Fitting a nanobody to a charged surface on a TIM barrel protein

The site on this alphaproteobacterial TIM barrel protein posed a problem of mixed chemistry. Acidic and basic side chains lay close together beside hydrophobic ones, so a binder had to cover greasy surface without leaving charges stranded. All structures and binding effects here were calculated by a model, and none was measured.

The target sequence was: MWRMVPSASPLDEKMSRRLTLSRQQMGAYATRLAAFDARLRRHYGIRLAYHHHLMMVAETFQEICQLFDALSTEVGLLLDTGHAMAAGFDYRRLIDRYDTRICHIHLKDVRPAILERVRGQDLSFNAAVRAGMFTVPGDGCIDFGPVASFVLQSGYQAG

The starting nanobody was: QVQLQESGGGLEQPGGSLRLSCATSGVPISRFHTGWYRQAPGKQRELVATFSRRGSAHYADFVEGRFTISRDNAKNTVYLQMNGLRPEDTAVYYCHAEGSFFSSRGLSSYWGQGTQVTVSS

This is the structural model for those sequences.
Amino acid sequence: MWRMVPSASPLDEKMSRRLTLSRQQMGAYATRLAAFDARLRRHYGIRLAYHHHLMMVAETFQEICQLFDALSTEVGLLLDTGHAMAAGFDYRRLIDRYDTRICHIHLKDVRPAILERVRGQDLSFNAAVRAGMFTVPGDGCIDFGPVASFVLQSGYQAG
Amino acid sequence: QVQLQESGGGLEQPGGSLRLSCATSGVPISRFHTGWYRQAPGKQRELVATFSRRGSAHYADFVEGRFTISRDNAKNTVYLQMNGLRPEDTAVYYCHAEGSFFSSRGLSSYWGQGTQVTVSS
């Protein structure tokens, strides 16, 4: 995973104090990220996969859409089931909108009672992780059926 | 071999309508995430609309409900119905089709040659 925005919020900061980008700043960020991806492909044959993530530039569904609608189509999306749930949106919306852009998948589950506490006490990201908000698939509340179907229909591991 | 063939561009007056078509050959259109992009002179290519493999449409904010993307699987064609045209919609419109990264070990991305849309002020 690679992170470009130097103004991303510190992971020990309360999540309510998260810094966000304006539309103009997001467009500029998208341009720099696409240029970096192009350099990685040209010099190293590597494709960038952007990881949406709590406390980073693209956390919410709206922010992910603002970023990816402005990005070059060459830049891939890493789908993270846990970060989607923790950010308050259904990861199926990313599959529906960006399916061919998804080139990596992280399967994280979320413990809903801990997520509720994290929100109610306005914990930092690092404190939420230490409290056990993220867990292995099956130990939380996320339905992984849709992502499994997506992988099978996309031909993942077919070759 | 996948090929995309665009049609339907032309000259129109403000408030007018055009329907762009993008026919595919070689592979069923339903296997692609498809879309329309546009590029005005001196500007970067920008997203207009996408149509997912499962039938969901998404539009750039500037569309403001004026355009509708659709797909006809039997005709292997994706459409962009453009209503309420404005001079700022003047651009070359490109059809885009993208297959799943997972199915091809890489990028399977195809672009048409573009069709000119001109909206006179």

Numbering runs sequentially along each chain, without an antibody scheme. Substituted residues belong to the nanobody, and the partners they touch belong to the target.

The first trial changed serine 100 to glycine and leucine 107 to tyrosine, both in CDR3. The serine had rested against the target's Ser154, and the leucine against Arg47. The mutant was predicted to bind far more avidly than the start and became the best design so far. Tyr107 hydrogen-bonded to the backbone of Thr73, while the nanobody's Phe101 gained contact with the target's Arg47 and Arg101. The new bond or a more flexible loop may have helped.

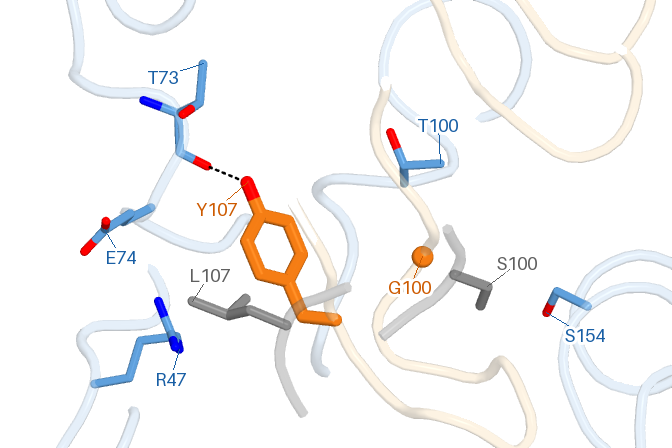
Leucine 107 to tyrosine and serine 100 to glycine near target Arg47, Thr73 and Ser154, with old side chains gray, new ones orange and target residues blue. Here and below, any dashes link polar atoms that lie close in one sampled model; the text counts only contacts that most of the models share.

Next, phenylalanine 101 went to histidine and tyrosine 107 to glutamine. The phenylalanine had lain against Arg47, Arg101, Ile102 and Cys103, and the tyrosine had bonded to Thr73. Swapped into the best design so far, the pair impaired predicted binding and was dropped. His101 turned toward Gln153 and Ser154, and Gln107 bonded to Arg47. These polar contacts apparently did not repay those lost.

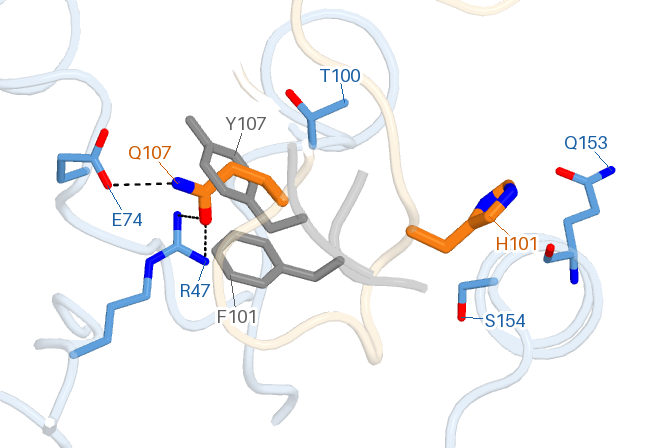
Phenylalanine 101 to histidine and tyrosine 107 to glutamine near target Arg47, Gln153 and Ser154, with the old binder overlaid on the new pose.

Serine 109, a CDR3 residue that only grazed Thr73, was then changed to valine. The computed effect was strongly unfavorable, and serine stayed. Valine made no lasting contact with the target, which does not explain so large a loss.

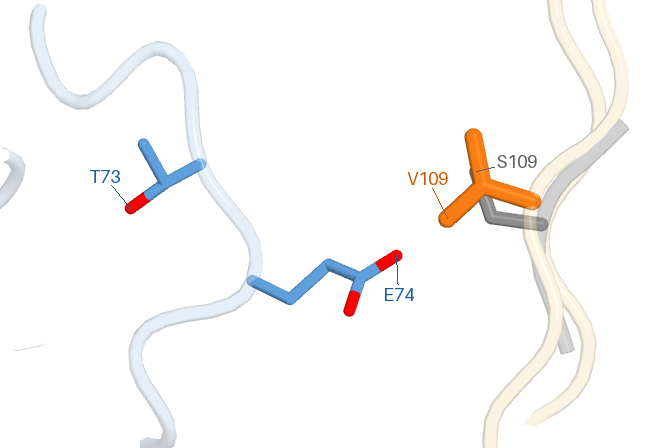
Serine 109 to valine near target Thr73 and Glu74.

The fourth trial changed histidine 96 to glutamine, phenylalanine 102 to tyrosine and tyrosine 107 to methionine, all in CDR3. His96 and Tyr107 had both met Thr73, while Phe102 had nestled among Ile102, Cys103, Ile105, Phe150 and Ser154. The set greatly weakened modelled binding and was discarded. The nanobody shifted, Gln96 scarcely reached Thr73, Met107 lay against Glu74, and Tyr102 lost Ile105 and Phe150. A hydroxyl may suit that hydrophobic patch poorly, though any of the three could have been responsible.

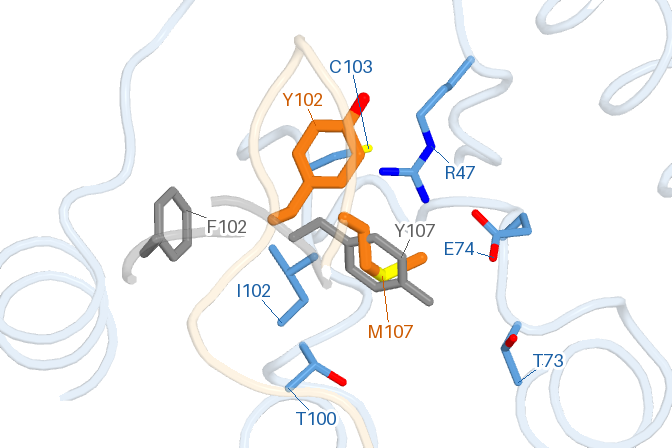
Phenylalanine 102 to tyrosine and tyrosine 107 to methionine near target Arg47, Glu74, Ile102 and Cys103, with the old binder overlaid on the new pose.

In CDR2, histidine 58, which leaned on Arg97, went to tyrosine. In this binder the substitution left predicted binding about the same and was not kept. Tyrosine leaned on Arg97 too, suggesting that either ring could serve.

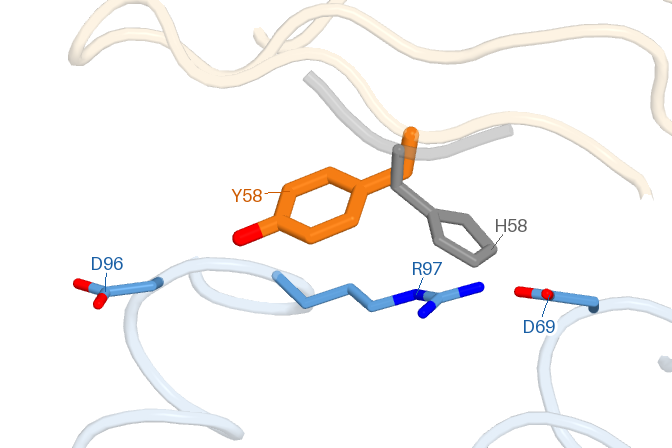
Histidine 58 to tyrosine near target Asp69, Asp96 and Arg97.

The sixth trial changed serine 52 to threonine in CDR2, glycine 100 back to serine, and phenylalanine 101 to aspartate. The first two had brushed the target's Asp96 and Thr100, respectively, and Phe101 had covered the patch from Arg47 to Cys103. This mutant was expected to bind far less avidly and was set aside. No reliable binding arrangement emerged, so contacts could not explain the loss, although burying a carboxylate is generally costly.

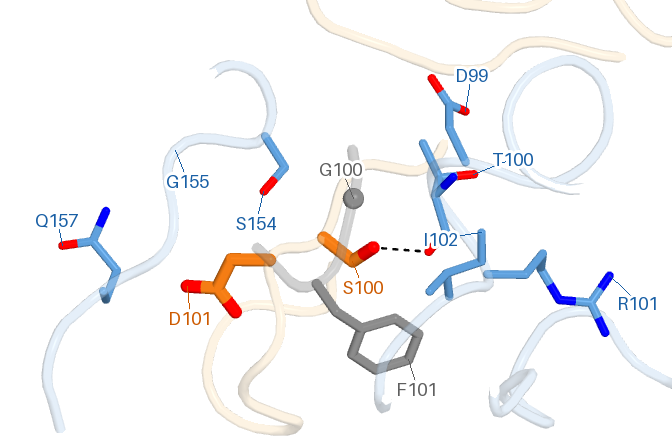
Phenylalanine 101 to aspartate and glycine 100 to serine near target Asp99, Thr100, Arg101 and Ile102.

In CDR1, histidine 33 went to threonine. The histidine had hydrogen-bonded to Asp99 and touched Thr100. The change boosted predicted binding and was carried forward. Threonine bonded to the target's Thr100, and new contacts appeared with Ile95, Arg101 and Arg47. The smaller side chain may have let the surrounding loops settle closer.

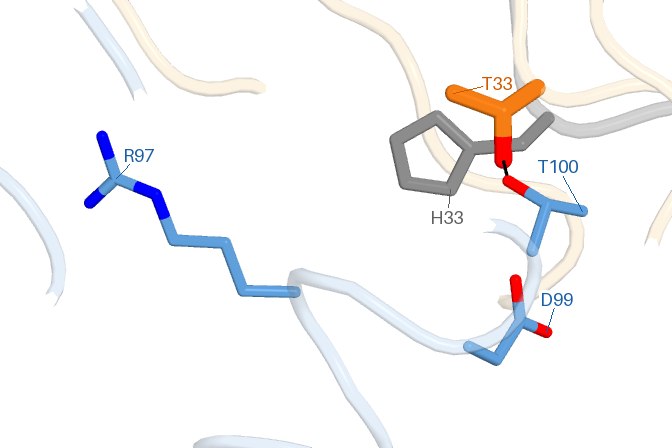
Histidine 33 to threonine near target Arg97, Asp99 and Thr100.

Then arginine 53, in CDR2, went to lysine, and tyrosine 107 back to leucine. The arginine had formed a salt bridge with Asp99 and touched Thr100, while the tyrosine had met Arg47 and Thr73. The modelled effect was highly unfavorable, and both were rejected. The nanobody could no longer be placed with confidence. Keeping a positive charge at 53 was evidently insufficient, though the lost tyrosine might equally have mattered.

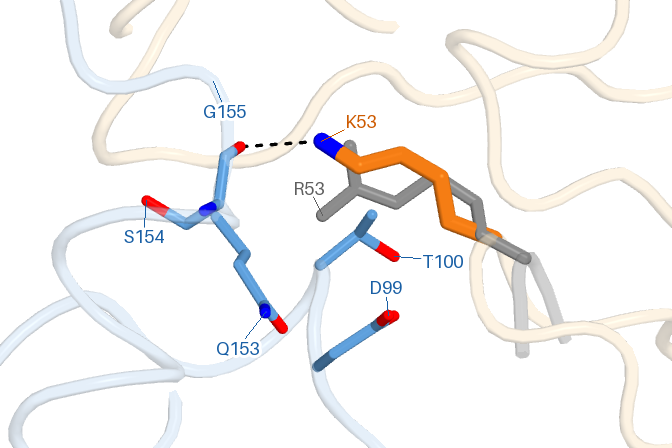
Arginine 53 to lysine near target Asp99 and Thr100.

The ninth trial changed glutamate 98 to arginine and glycine 99 to valine in CDR3. The glutamate had bonded to the target's Thr100 and touched its Arg101, while the glycine skimmed Thr100. The pair had essentially no effect on predicted binding and was not retained. Arg98 kept those contacts and added a bond to the Thr73 backbone, a gain perhaps cancelled by repulsion from Arg101.

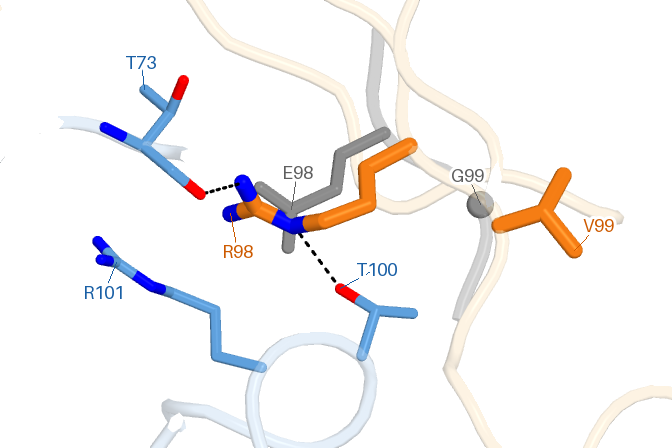
Glutamate 98 to arginine and glycine 99 to valine near target Thr73, Thr100 and Arg101.

Serine 52 to threonine and histidine 58 to tyrosine then returned, with glycine 99 to threonine. Ser52 had bonded to the Asp96 backbone, His58 had bonded to Arg97, and Gly99 had skimmed Thr100. In this binder the combination increased computed binding, and all three were kept. Thr52 and Tyr58 both lay against Arg97, and salt bridges formed from the nanobody's Arg54 to Asp96 and from its Glu98 to Arg101. Since Tyr58 alone had been neutral earlier, the gain probably depended on its companions or the changed background.

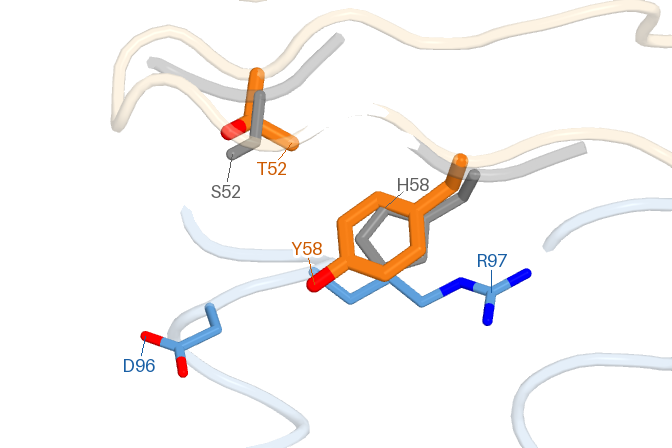
Histidine 58 to tyrosine and serine 52 to threonine near target Asp96 and Arg97.

The eleventh trial changed arginine 31, a CDR1 residue with no stable partner, to phenylalanine, and tyrosine 58, resting on Arg97, to isoleucine. The mutant was predicted to bind much less avidly and was dropped. Phe31 reached Gln157 and Ala158, and Ile58 still touched Arg97, but the Glu98 salt bridge disappeared. A flat ring may suit the target's arginine better than a branched chain, although Phe31 was not tested separately.

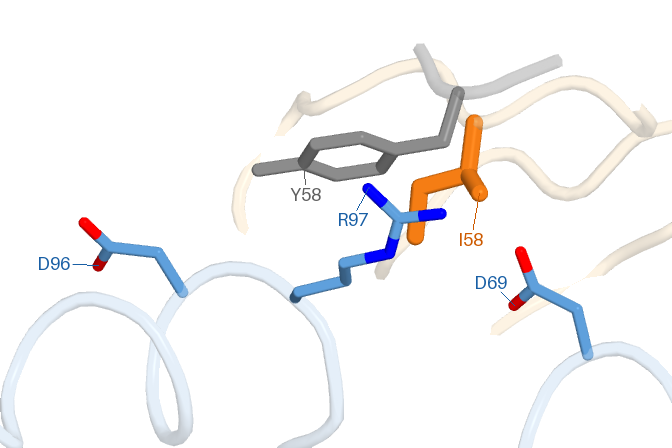
Tyrosine 58 to isoleucine near target Asp69, Asp96 and Arg97.

Next came phenylalanine 32 to tyrosine in CDR1, with phenylalanine 101 to asparagine and serine 104 to threonine in CDR3. Only Phe101 had held steady contacts, with Arg47, Gly76, Arg101, Ile102 and Cys103. The changes impaired modelled binding and were not adopted. Asn101 bonded to the backbone of Asp99 and Ile102, and Thr104 touched Gly155. The nanobody moved, however, and its Thr33 and Arg53 lost packing around the target's Thr100, which may have outweighed those gains.

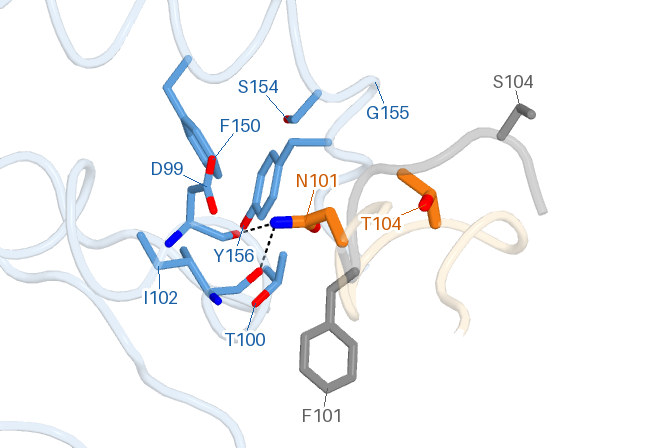
Phenylalanine 101 to asparagine and serine 104 to threonine near target Asp99, Ile102 and Gly155.

The same two CDR3 positions were changed again, phenylalanine 101 to leucine, on that patch around Cys103, and the unengaged serine 104 to alanine. The predicted effect was neutral, so the best design so far stood. Leucine still covered Arg47, Arg101 and Cys103, and its backbone bonded to that of Thr100. An aromatic ring thus seemed dispensable here.

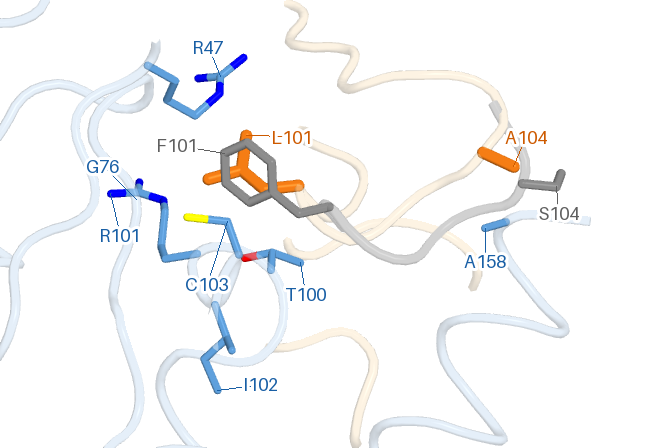
Phenylalanine 101 to leucine and serine 104 to alanine near target Arg47, Thr100, Arg101 and Cys103.

The fourteenth trial changed tyrosine 59, a CDR2 residue without a steady partner, to asparagine, and phenylalanine 101, lying against the two target arginines, to lysine. The pair improved predicted binding and was carried forward. Despite the nearby positive charges, Lys101 lay along Arg47, Glu74, Arg101 and Cys103 and bonded to the backbone of Thr73 and Thr100. The nanobody's Phe102 gained His104, Val151 and a backbone bond to Ile102. Lysine plausibly supplied both a greasy stem and a polar tip, though Asn59 may have contributed.

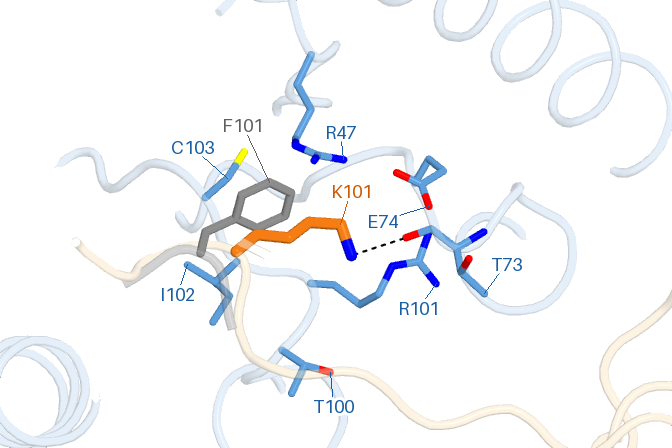
Phenylalanine 101 to lysine near target Arg47, Thr73, Glu74, Arg101 and Cys103.

Then tyrosine 58 went back to histidine, and lysine 101 to glycine. The tyrosine had bonded to Asp96 and touched Arg97, and the lysine had stretched from Cys103 to Thr73. In this binder the pair reduced computed binding and was discarded. His58 bonded to Arg97, but Gly101 kept only the backbone bond to Thr100. Losing the lysine's packing seemed the likelier cause, as the two rings at 58 had earlier performed alike.

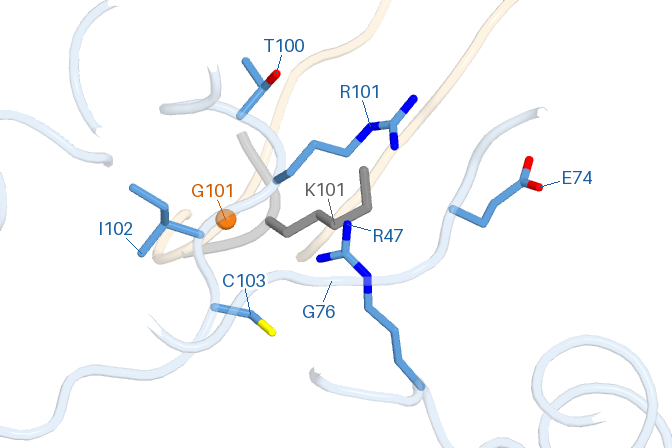
Lysine 101 to glycine near target Arg47, Glu74, Thr100 and Arg101.

Histidine 96, which sat against Thr73, was next changed to proline. The mutant was expected to bind far less avidly, and histidine stayed. Proline lost that contact, the nanobody shifted, and its Lys101 let go of Arg47 and Thr73. Together with the earlier glutamine variant, this suggested that histidine helped seat CDR3, although proline may also have distorted the backbone.

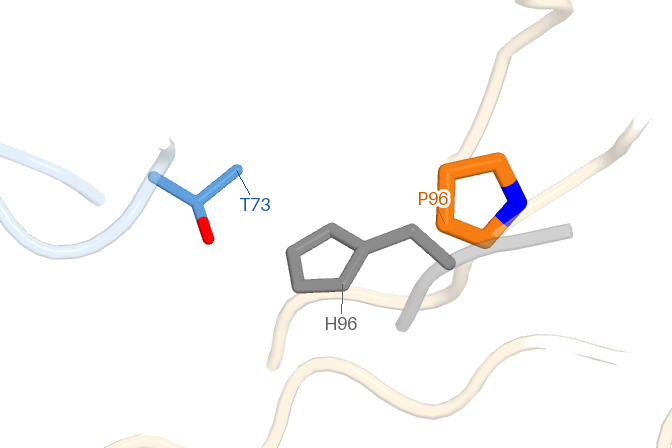
Histidine 96 to proline near target Thr73.

The seventeenth trial changed arginine 53 to leucine and glutamate 98 to threonine. The arginine had paired with Asp99, and both had touched Thr100. The changes severely impaired predicted binding and were rejected. Thr98 preserved the bond to Thr100, but Leu53 merely touched Asp99, and the nanobody's Lys101 again lost Arg47 and Thr73. The missing salt bridge was the more plausible cause, though it was not isolated.

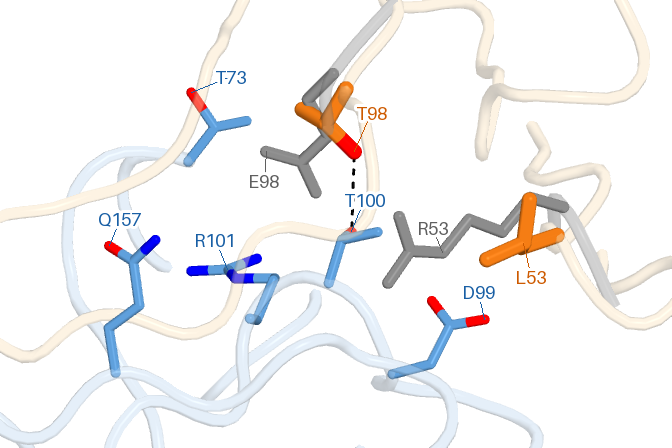
Arginine 53 to leucine and glutamate 98 to threonine near target Asp99, Thr100 and Arg101.

The best design overall came from the fourteenth trial, with a confidently modelled interface and far stronger predicted binding than the start. It carried Thr33, Thr52, Tyr58, Asn59, Thr99, Gly100, Lys101 and Tyr107.

Its sequence was: QVQLQESGGGLEQPGGSLRLSCATSGVPISRFTTGWYRQAPGKQRELVATFTRRGSAYNADFVEGRFTISRDNAKNTVYLQMNGLRPEDTAVYYCHAETGKFSSRGYSSYWGQGTQVTVSS

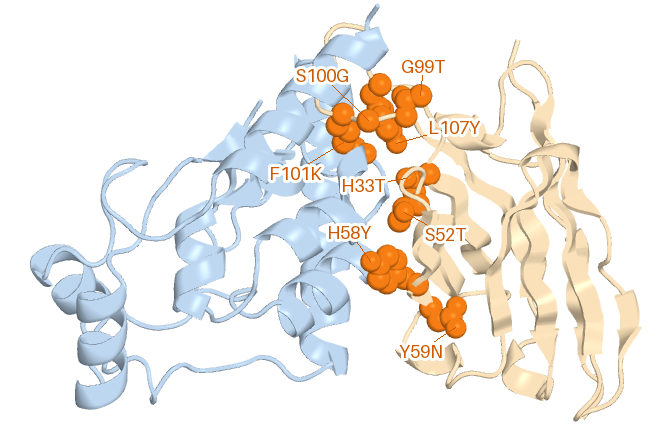
The whole final complex, with the target pale blue, the nanobody pale orange and side chains differing from the start as orange spheres.

For this target, the predictions favored nanobody arginines at 53 and 54 facing Asp99, a ring at 58 against Arg97, and a small threonine at 33 beside Thr100. In CDR3 they favored histidine at 96 against Thr73, phenylalanine at 102 among Ile105, Phe150 and Val151, and lysine or a sizeable hydrophobic residue at 101, covering Arg47, Arg101 and Cys103. Glycine at 100 and tyrosine at 107 were favored as a pair, although the tyrosine was not among the final contacts.

The clearest things to avoid, by prediction, were proline at 96 and valine at 109. Designs also fared worse with glycine, aspartate, asparagine or histidine at 101, or with Arg53, Phe102 or Tyr107 replaced, but those substitutions always came with others, so their individual costs remained uncertain.